# Fitting an antibody to a bacterial DUF411 protein

The target, a bacterial DUF411 domain-containing protein: MRKTIFTAIASAVMFVGGAAHAATMTVYKSPSCGCCGKWVEHVEKHGFKVTTVPTADVMTVKKTLGVPQSLASCHTTKVGNYVIEGHVPAVDIKRLLATKPKVRGIAVAGMPMGSPGMEHGHHREPYATVAFDAAGKTKVFAQH

The starting antibody Fv, heavy and light variable domains: VH: QVQLQESGPGLVKPSQTLSLTCTVSAYTITKEVLWNWIRQHPGKGLEWIGYIDDKGITEYNPSLKSRVTISRDTSKNQFSLKLSSVTAADTAVYYCARFDNKAATASWGQGTTLTVSS VL: DIQMTQSPSSLSASVGDRVTITCRASQNVFNMLAWYQQKPGKVPKPLIYSAFGLQSGVPSRFSGSGSGTDFTLTISSLQPEDVATYFCHQAFMAPFTFGAGTKLELK

Here is the predicted structure of the unmutated complex.
């Protein structure tokens, strides 16, 4: 009188309890940055949650977050432990967060025409997304 | 349509404190907005005095910082400027202005003249 | 502090002339440069935002160009109502600063 009970343990990939947090961006922008709003719209369309912080001295924020002066743009964003400087395409930010390289962040220097939030008619400039480390050393991350 | 109106004494004696109030009329969105004071000396250009933001955070022109206080009274839709220890050099037209950070636009009051004279 | 240098300080032009006014920032303000028009006894009126953006209700003969440190306001064909003083303004970094102005007169 012994019943053999086969309990199939389903490898349940069906449920991961707990709150999934959207990747949250804090965007520090100077008070009159209109193109920052278009960039924010771009990253929101790609699934990022954004909080904007109008900042009277955005250059001090850049220095505190370790943005090299040569890579500076109109706004600076923090996401997780990474710094995103300027009009970086969402695809590059997603790759950064997926691959988690040992860098401080990525940047698009200045405000190149045709970068996200800088679309003005048919004007386009080639630009690169550049990774930078804590020492300010740089490497091309993506070419656009 | 937002409108701003300055009010104040018009004439102040040297060493006194100037006190100006900006009344904001019509409903407006205050998020990501800077509430500024700006002045224009006779026959000269414009000088930014400072702002207060929607969180009560202030920034002041370093040239005036030791003498300036900007505050707000949200219950009255007002923000105010106090400038202490005035001299003849503070004689100017004083404007209040709403800078909308997101839209990069500005709305200005019509200005009020302040004269500092004995 | 970011200093804004306007040039010229004054100019005279005839109706129909192309007018250019320049503004130089002492450090990079990216595109956070605005142009204002002020008529005697009036409050400054915004014309151009973000270096090139035309404010609502401003005639298309006005245009702005430049980025970084060097900026230009252009009136393609001067009209009598354009007689005014023109100011540039940066709001990239406090203290926010204005140019000294360019007084535009008719010949």
């Amino acid at each position: 009188m012994r019943k053999t009970i086969f309990t199939a343990i389903a490898s349940a990939v069906m449920f991961v309890g707990g709150a999934a947090h959207a990747a949250t961006m804090t965007v520090y922008k100077s008070p009159s940055c209109g193109c920052c709003g278009k960039w924010v719209e771009h990253v929101e369309k790609h699934g990022f949650k954004v909080t904007t912080v109008p900042t009277a001295d955005v250059m001090t924020v850049k220095k505190t977050l370790g943005v090299p002066q040569s890579l500076a743009s109109c706004h600076t964003t923090k996401v997780g432990n990474y710094v995103i400087e300027g009009h970086v395409p969402a695809v590059d930010i997603k790759r950064l967060l997926a691959t988690k390289p040992k860098v401080r962040g990525i940047a698009v220097a200045g405000m190149p025409m045709g970068s996200p939030g800088m679309e003005h008619g048919h004007h386009r400039e080639p630009y690169a997304t550049v990774a930078f480390d804590a020492a300010g050393k740089t490497k091309v991350f993506a070419q656009h | 349509q937002v409108q701003l109106q300055e009010s104040g004494p018009g004439l102040v004696k040297p060493s006194q404190t100037l006190s100006l109030t900006c009344t904001v009329s019509a409903y407006t969105i205050t998020k990501e907005v800077l509430w500024n004071w700006i002045r224009q000396h006779p026959g000269k250009g414009l000088e930014w005095i400072g702002y207060i933001d929607d969180k009560g955070i202030t920034e002041y022109n370093p040239s005036l910082k030791s003498r300036v206080t900007i505050s707000r009274d949200t219950s009255k839709n007002q923000f105010s400027l106090k400038l202490s220890s005035v001299t003849a050099a503070d004689t100017a037209v004083y404007y209040c202005a709403r800078f909308d950070n997101k839209a990069a636009t500005a709305s200005w009051g019509q200005g009020t003249t302040l004269t500092v004279s004995s | 502090d970011i200093q804004m240098t306007q040039s010229p300080s004054s100019l005279s032009a005839s109706v129909g002339d192309r007018v250019t006014i320049t503004c130089r920032a002492s450090q990079n303000v990216f595109n956070m440069l605005a142009w204002y028009q002020q008529k005697p006894g009036k409050v400054p009126k915004p014309l151009i935002y973000s270096a090139f953006g035309l404010q609502s209700g401003v005639p298309s003969r006005f245009s702005g160009s430049g980025s970084g440190t060097d900026f230009t306001l252009t009136i393609s064909s001067l009209q009598p109502e354009d007689v005014a003083t023109y100011f540039c303004h940066q709001a990239f970094m406090a203290p926010f600063t204005f140019g000294a102005g360019t007084k535009l007169e008719l010949k």

The site centers on the target's Ser30–Cys33 loop. Around it lie helical Gly34 and Glu41, a stretch from Thr52 to Met59, and a patch formed by Ala72, Ser73, Cys74 and Met111. Initially, the light chain supplies most of the contacts.

Nothing here is measured: every structure and outcome is a computational prediction. Each candidate is built on the incumbent, the best design so far, and compared with it. Numbering runs sequentially along each chain, without an antibody scheme, and residues with no chain label belong to the target.

## The central loop and its flanks

What is the verdict on heavy-chain I57R/N101V: tighter, looser or the same predicted binding?

Result: Predicted tighter, and this candidate becomes the incumbent. Heavy-chain Asn101 only grazes the central loop, whereas valine packs against Ser32 and Cys33 and makes a backbone hydrogen bond with Gly34. Heavy-chain Arg57 reaches Pro54, which the shorter isoleucine does not, and heavy-chain Lys102 finds a salt bridge with Glu41. These gains apparently outweigh some lost contact at Ala56 and Met59.

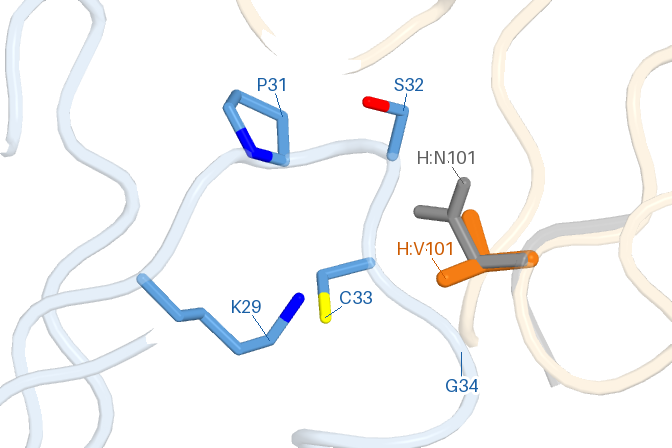
Heavy-chain N101V beside target Lys29 and Pro31–Gly34, with the old binder laid onto the new pose, the old side chain gray, the new one orange and the target blue. These views use one predicted model apiece and draw its polar contacts as dashes; only those that persist from model to model count as bonds in the text.

Does light-chain F52W/F92A gain or lose predicted affinity?

Result: It loses predicted affinity. Tryptophan adds Met118 to the existing Met113 contact. Alanine keeps the backbone hydrogen bond to Ser30 but gives up the phenyl ring's packing on Val58 and Met59. Uncovering that hydrophobic surface is a plausible cost.

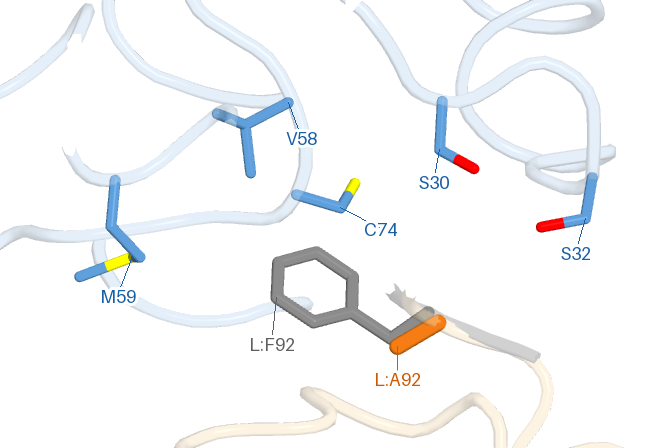
Light-chain F92A near target Ser30, Val58 and Met59.

Is heavy-chain Y51N/R57F expected to improve, impair or maintain binding?

Result: It is predicted to impair binding severely. Heavy-chain Tyr51 rests on Pro31 and heavy-chain Arg57 on Pro54, and neither replacement holds a steady contact. An aromatic ring can stack well on Pro31, so the small, polar asparagine may be a poor substitute there.

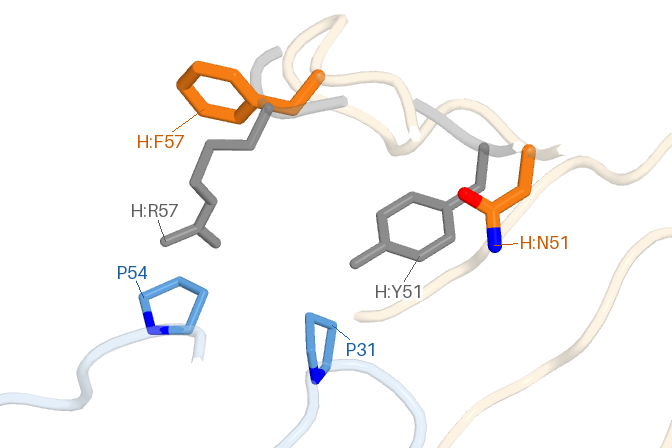
Heavy-chain Y51N/R57F with target Pro31 and Pro54.

## The Met111 patch and the Glu41 helix

Is it true that light-chain F30W/N31S leaves predicted binding unaffected?

Result: No, predicted binding drops. Tryptophan retains the phenylalanine's contacts with Ala72, Ser73, Cys74 and Met111 and adds Gly110, while serine nearly lets go of Met111. Either mutation could be responsible, but touching more residues does not guarantee a better fit.

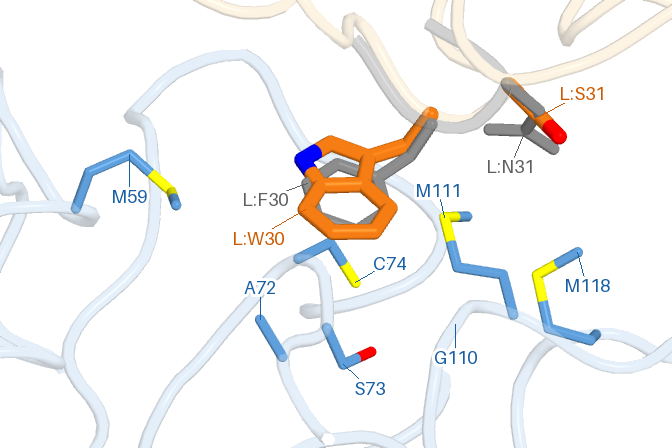
Light-chain F30W/N31S against target Ala72–Cys74, Gly110 and Met111.

How does predicted affinity change with heavy-chain K102R and light-chain M32L?

Result: It falls sharply. Leucine packs on Cys33 just as methionine does. Arginine keeps the positive charge but trades Glu41 for Glu44 and the Val50 backbone. The antibody shifts, and heavy-chain Leu34 and Phe99 leave Ser32, suggesting that the new salt bridge comes at the central loop's expense.

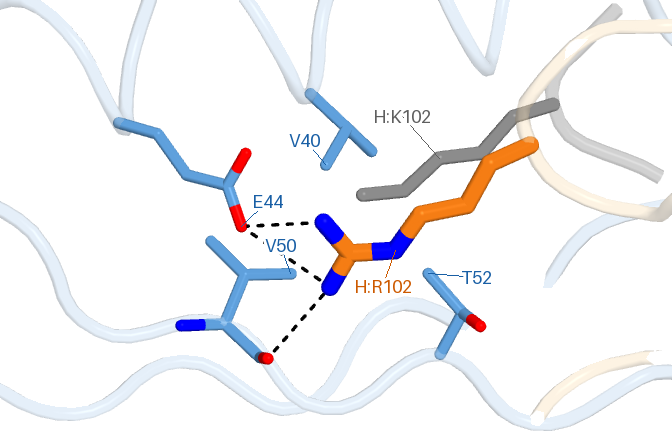
Heavy-chain K102R near target Glu44 and Val50, with the old binder laid onto the new pose.

Tighter, looser or the same with heavy-chain K102N and light-chain M32L/A91N?

Result: About the same in the model, so the incumbent stays. The Glu41 salt bridge disappears, while light-chain Asn91 packs on Ser32 and adds a backbone hydrogen bond to Ser30. These effects may cancel. Leucine again sits on Cys33, which points to heavy-chain K102R as the likelier cause of the previous drop.

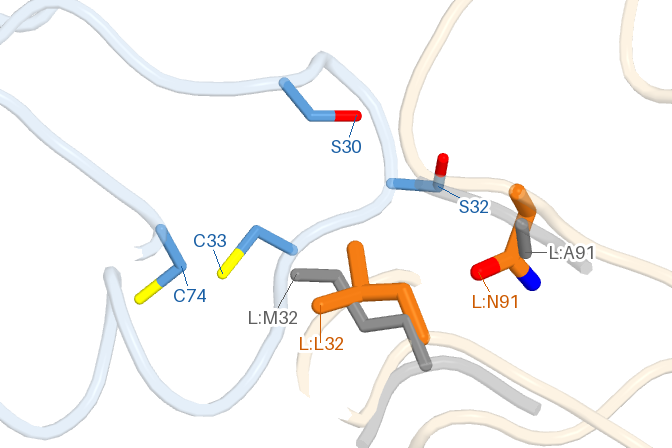
Light-chain M32L/A91N beside target Ser30, Ser32, Cys33 and Cys74.

Is predicted affinity gained or lost with heavy-chain E59K and light-chain F96Y?

Result: Neither; predicted affinity is essentially unchanged. Before and after, the heavy-chain residue only brushes Ala56 and the light-chain ring only brushes Ser32. Such loose contacts may explain why a charge reversal and an added hydroxyl matter so little.

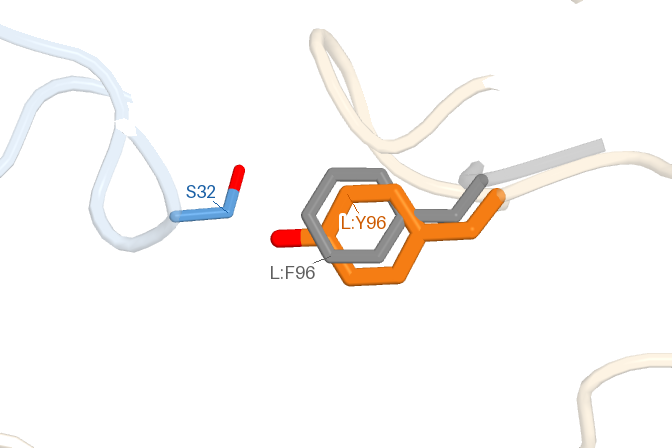
Light-chain F96Y next to target Ser32.

Are heavy-chain L34A/K102I and light-chain F30M expected to improve, impair or maintain binding?

Result: They are predicted to impair it badly. Alanine keeps Pro31 but loses Ser32, and isoleucine abandons Glu41 for Cys35, Met111 and Met118. Methionine touches Met59 and Ala72 but misses the rest of the phenylalanine's patch. The pose moves, and heavy-chain Phe99 and Val101 also leave Ser32, for which the new hydrophobic contacts seem poor compensation.

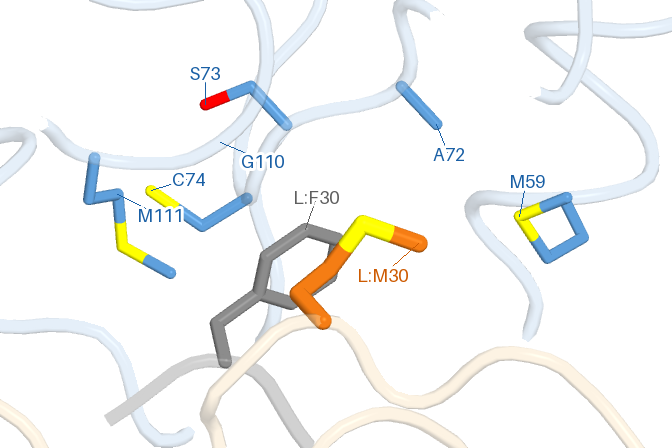
Light-chain F30M with target Met59, Ala72–Cys74 and Met111.

## Around Pro31, Ser32 and Cys74

Is predicted binding unaffected by heavy-chain Y51F/F99M?

Result: No, predicted binding drops steeply. The incumbent sets heavy-chain Tyr51 on Pro31 and heavy-chain Phe99 on Ser32. This candidate, with a hydroxyl removed and a rigid ring swapped for a flexible chain, has no reliable placement, so its contacts cannot explain the result.

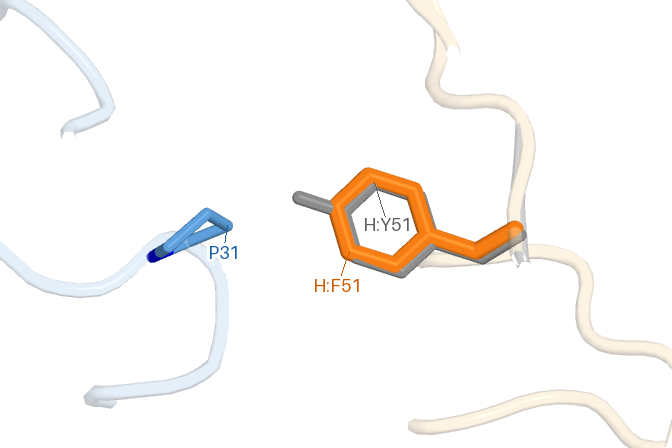
Heavy-chain Y51F near target Pro31, with the candidate laid onto the incumbent's pose.

What happens to predicted affinity with light-chain F30Y/F96T?

Result: It falls. Tyrosine keeps most of the phenylalanine's patch but loses Cys74, and threonine gives up even the faint touch on Ser32. The hydroxyl may suit this largely nonpolar patch poorly, or the missing ring at light-chain 96 may matter.

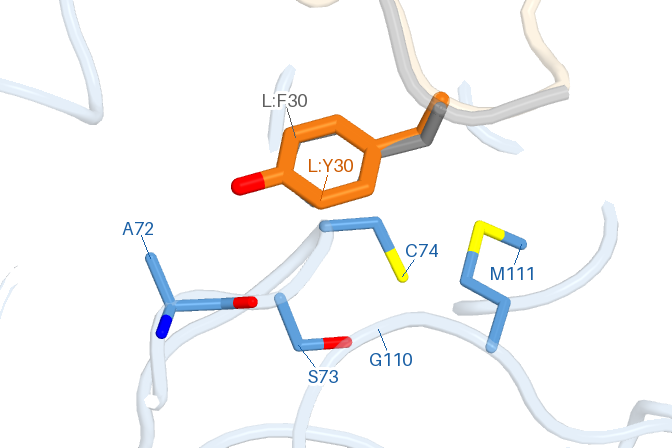
Light-chain F30Y beside target Ala72–Cys74 and Met111.

What is the verdict on heavy-chain F99I with light-chain F96K?

Result: Predicted much looser. Isoleucine loses the ring's packing on Ser32, and lysine merely skims Ser30 and Ser32, bringing a charge with no evident partner. The pose shifts, breaking backbone hydrogen bonds to Ser30 and Gly34.

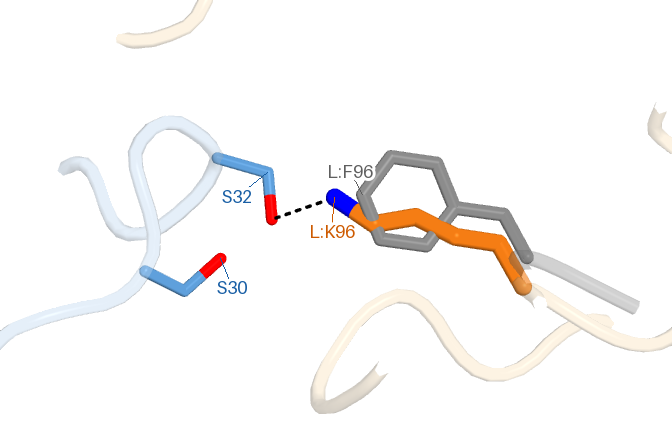
Light-chain F96K near target Ser30 and Ser32.

Does heavy-chain V101G with light-chain F30S gain or lose predicted affinity?

Result: It loses a great deal of predicted affinity. The mutations strip away the valine lying on Ser32 and Cys33 and the ring covering the Met111 patch. No dependable pose emerges, so lost packing is only a plausible explanation.

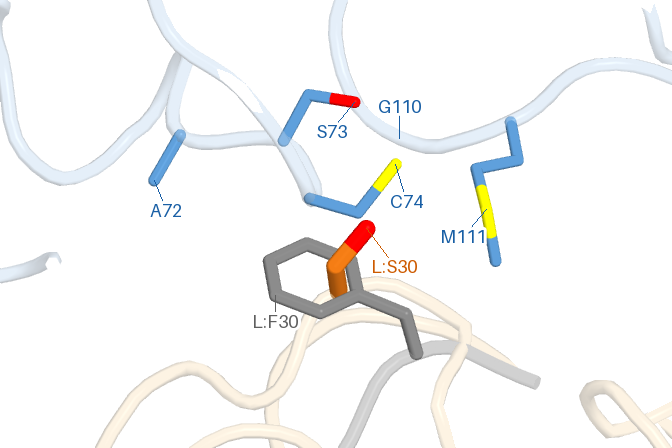
Light-chain F30S with target Ala72–Cys74 and Met111.

## The stretch from Thr52 to Asp57

Is light-chain M93K/A94M expected to improve, impair or maintain binding?

Result: It is predicted to improve binding, and both mutations join the incumbent. Light-chain Met93 simply leans on Asp57, while lysine keeps that packing and adds a salt bridge. Light-chain Ala94 hardly reaches Ala56, while methionine packs on it and Pro31 and makes a backbone hydrogen bond with Ala56. Better matching of charge and shape probably helps. The Gly34 hydrogen bond disappears, so it seems dispensable.

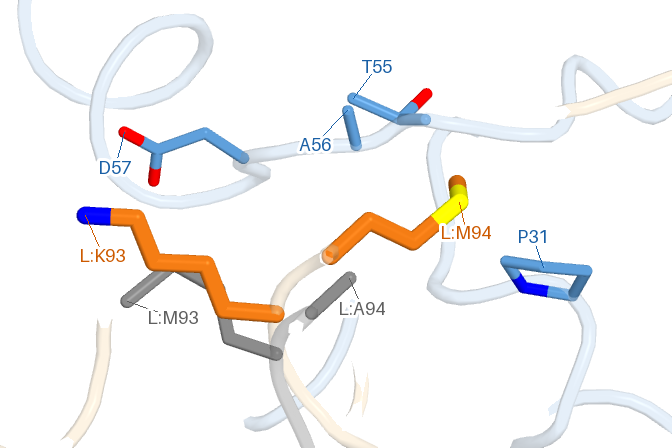
Light-chain M93K/A94M against target Pro31, Ala56 and Asp57.

Is it true that heavy-chain D53Y/F99V and light-chain F30Y leave predicted binding unaffected?

Result: No, predicted binding drops heavily. Heavy-chain Tyr53 reaches Pro54 and the Thr52 backbone, where aspartate has no steady contact. But valine loses Ser32, light-chain Tyr30 retains only Met111, and the shifted pose breaks the Glu41 salt bridge. Again, peripheral gains seem unable to offset losses at the center.

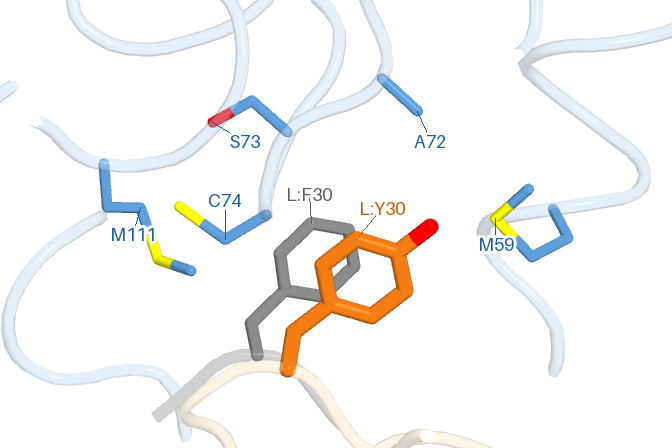
Light-chain F30Y with target Met59, Ala72–Cys74 and Met111.

How does predicted affinity respond to heavy-chain E59Y/A104Q and light-chain A91N?

Result: It rises, and this candidate takes over as incumbent. Two heavy-chain positions without steady contacts now engage: tyrosine packs on Ala56, and glutamine hydrogen-bonds to the Ser32 backbone. Light-chain Asn91 adds packing and a backbone hydrogen bond at Ser32, and heavy-chain Arg57 picks up the Thr52 backbone. Amides suit a loop offering polar partners, though no single mutation can claim the gain.

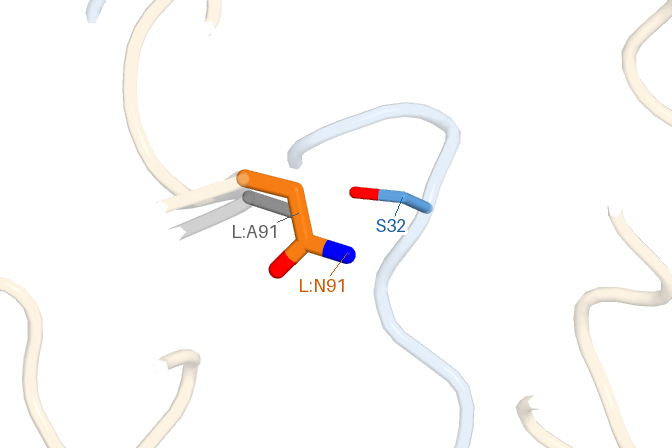
Light-chain A91N beside target Ser32.

Tighter, looser or the same with heavy-chain Y51F/R57K?

Result: Predicted about the same, so neither mutation is kept. Phenylalanine still packs on Pro31, suggesting that the hydroxyl is optional and that heavy-chain F99M was the likelier problem in the earlier pairing. Lysine loses Thr52 and Pro54 at little apparent cost, perhaps because heavy-chain Tyr59 moves from Ala56 onto Pro54.

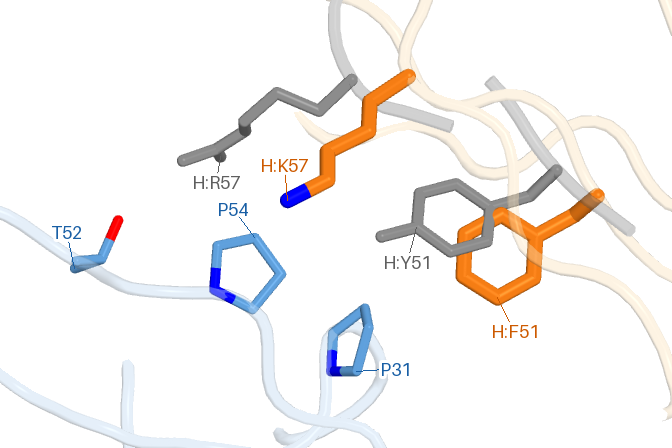
Heavy-chain Y51F/R57K with target Pro31, Thr52 and Pro54.

## What this target wants

The best design carries heavy-chain I57R/E59Y/N101V/A104Q and light-chain A91N/M93K/A94M. It has a confidently modelled interface and is predicted to bind far better than the start.

Its sequence: VH: QVQLQESGPGLVKPSQTLSLTCTVSAYTITKEVLWNWIRQHPGKGLEWIGYIDDKGRTYYNPSLKSRVTISRDTSKNQFSLKLSSVTAADTAVYYCARFDVKAQTASWGQGTTLTVSS VL: DIQMTQSPSSLSASVGDRVTITCRASQNVFNMLAWYQQKPGKVPKPLIYSAFGLQSGVPSRFSGSGSGTDFTLTISSLQPEDVATYFCHQNFKMPFTFGAGTKLELK

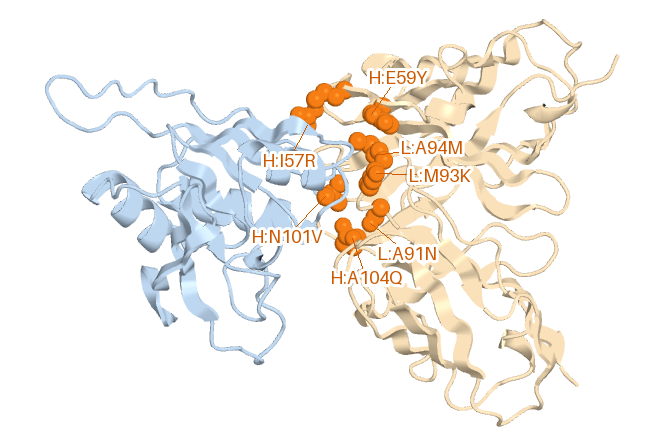
The final complex, with the target pale blue, the binder pale orange and side chains that differ from the start as orange spheres.

The predictions favor a close wrap around Pro31 and Ser32. Nonpolar packing comes from heavy-chain Leu34, Phe99 and Val101, light-chain Met94, and aromatic rings at heavy-chain 51 and light-chain 96. Heavy-chain Gln104 and light-chain Asn91 supply hydrogen bonds.

On the flanks, they favor light-chain Phe30 over the Met111 patch, light-chain Phe92 on Met59 and heavy-chain Tyr59 near Ala56. Lysines at light-chain 93 and heavy-chain 102 complement Asp57 and Glu41, although the latter bridge can be lost in a candidate that holds level. Heavy-chain 57 appears to accept arginine or lysine.

Above all, the predictions argue against replacing heavy-chain Phe99 or light-chain Phe30. Every candidate that does so fares worse, though always alongside other mutations. They also discourage dropping the rings at heavy-chain 51 and light-chain 92 and 96, or gaining peripheral contacts by moving the antibody off Ser32.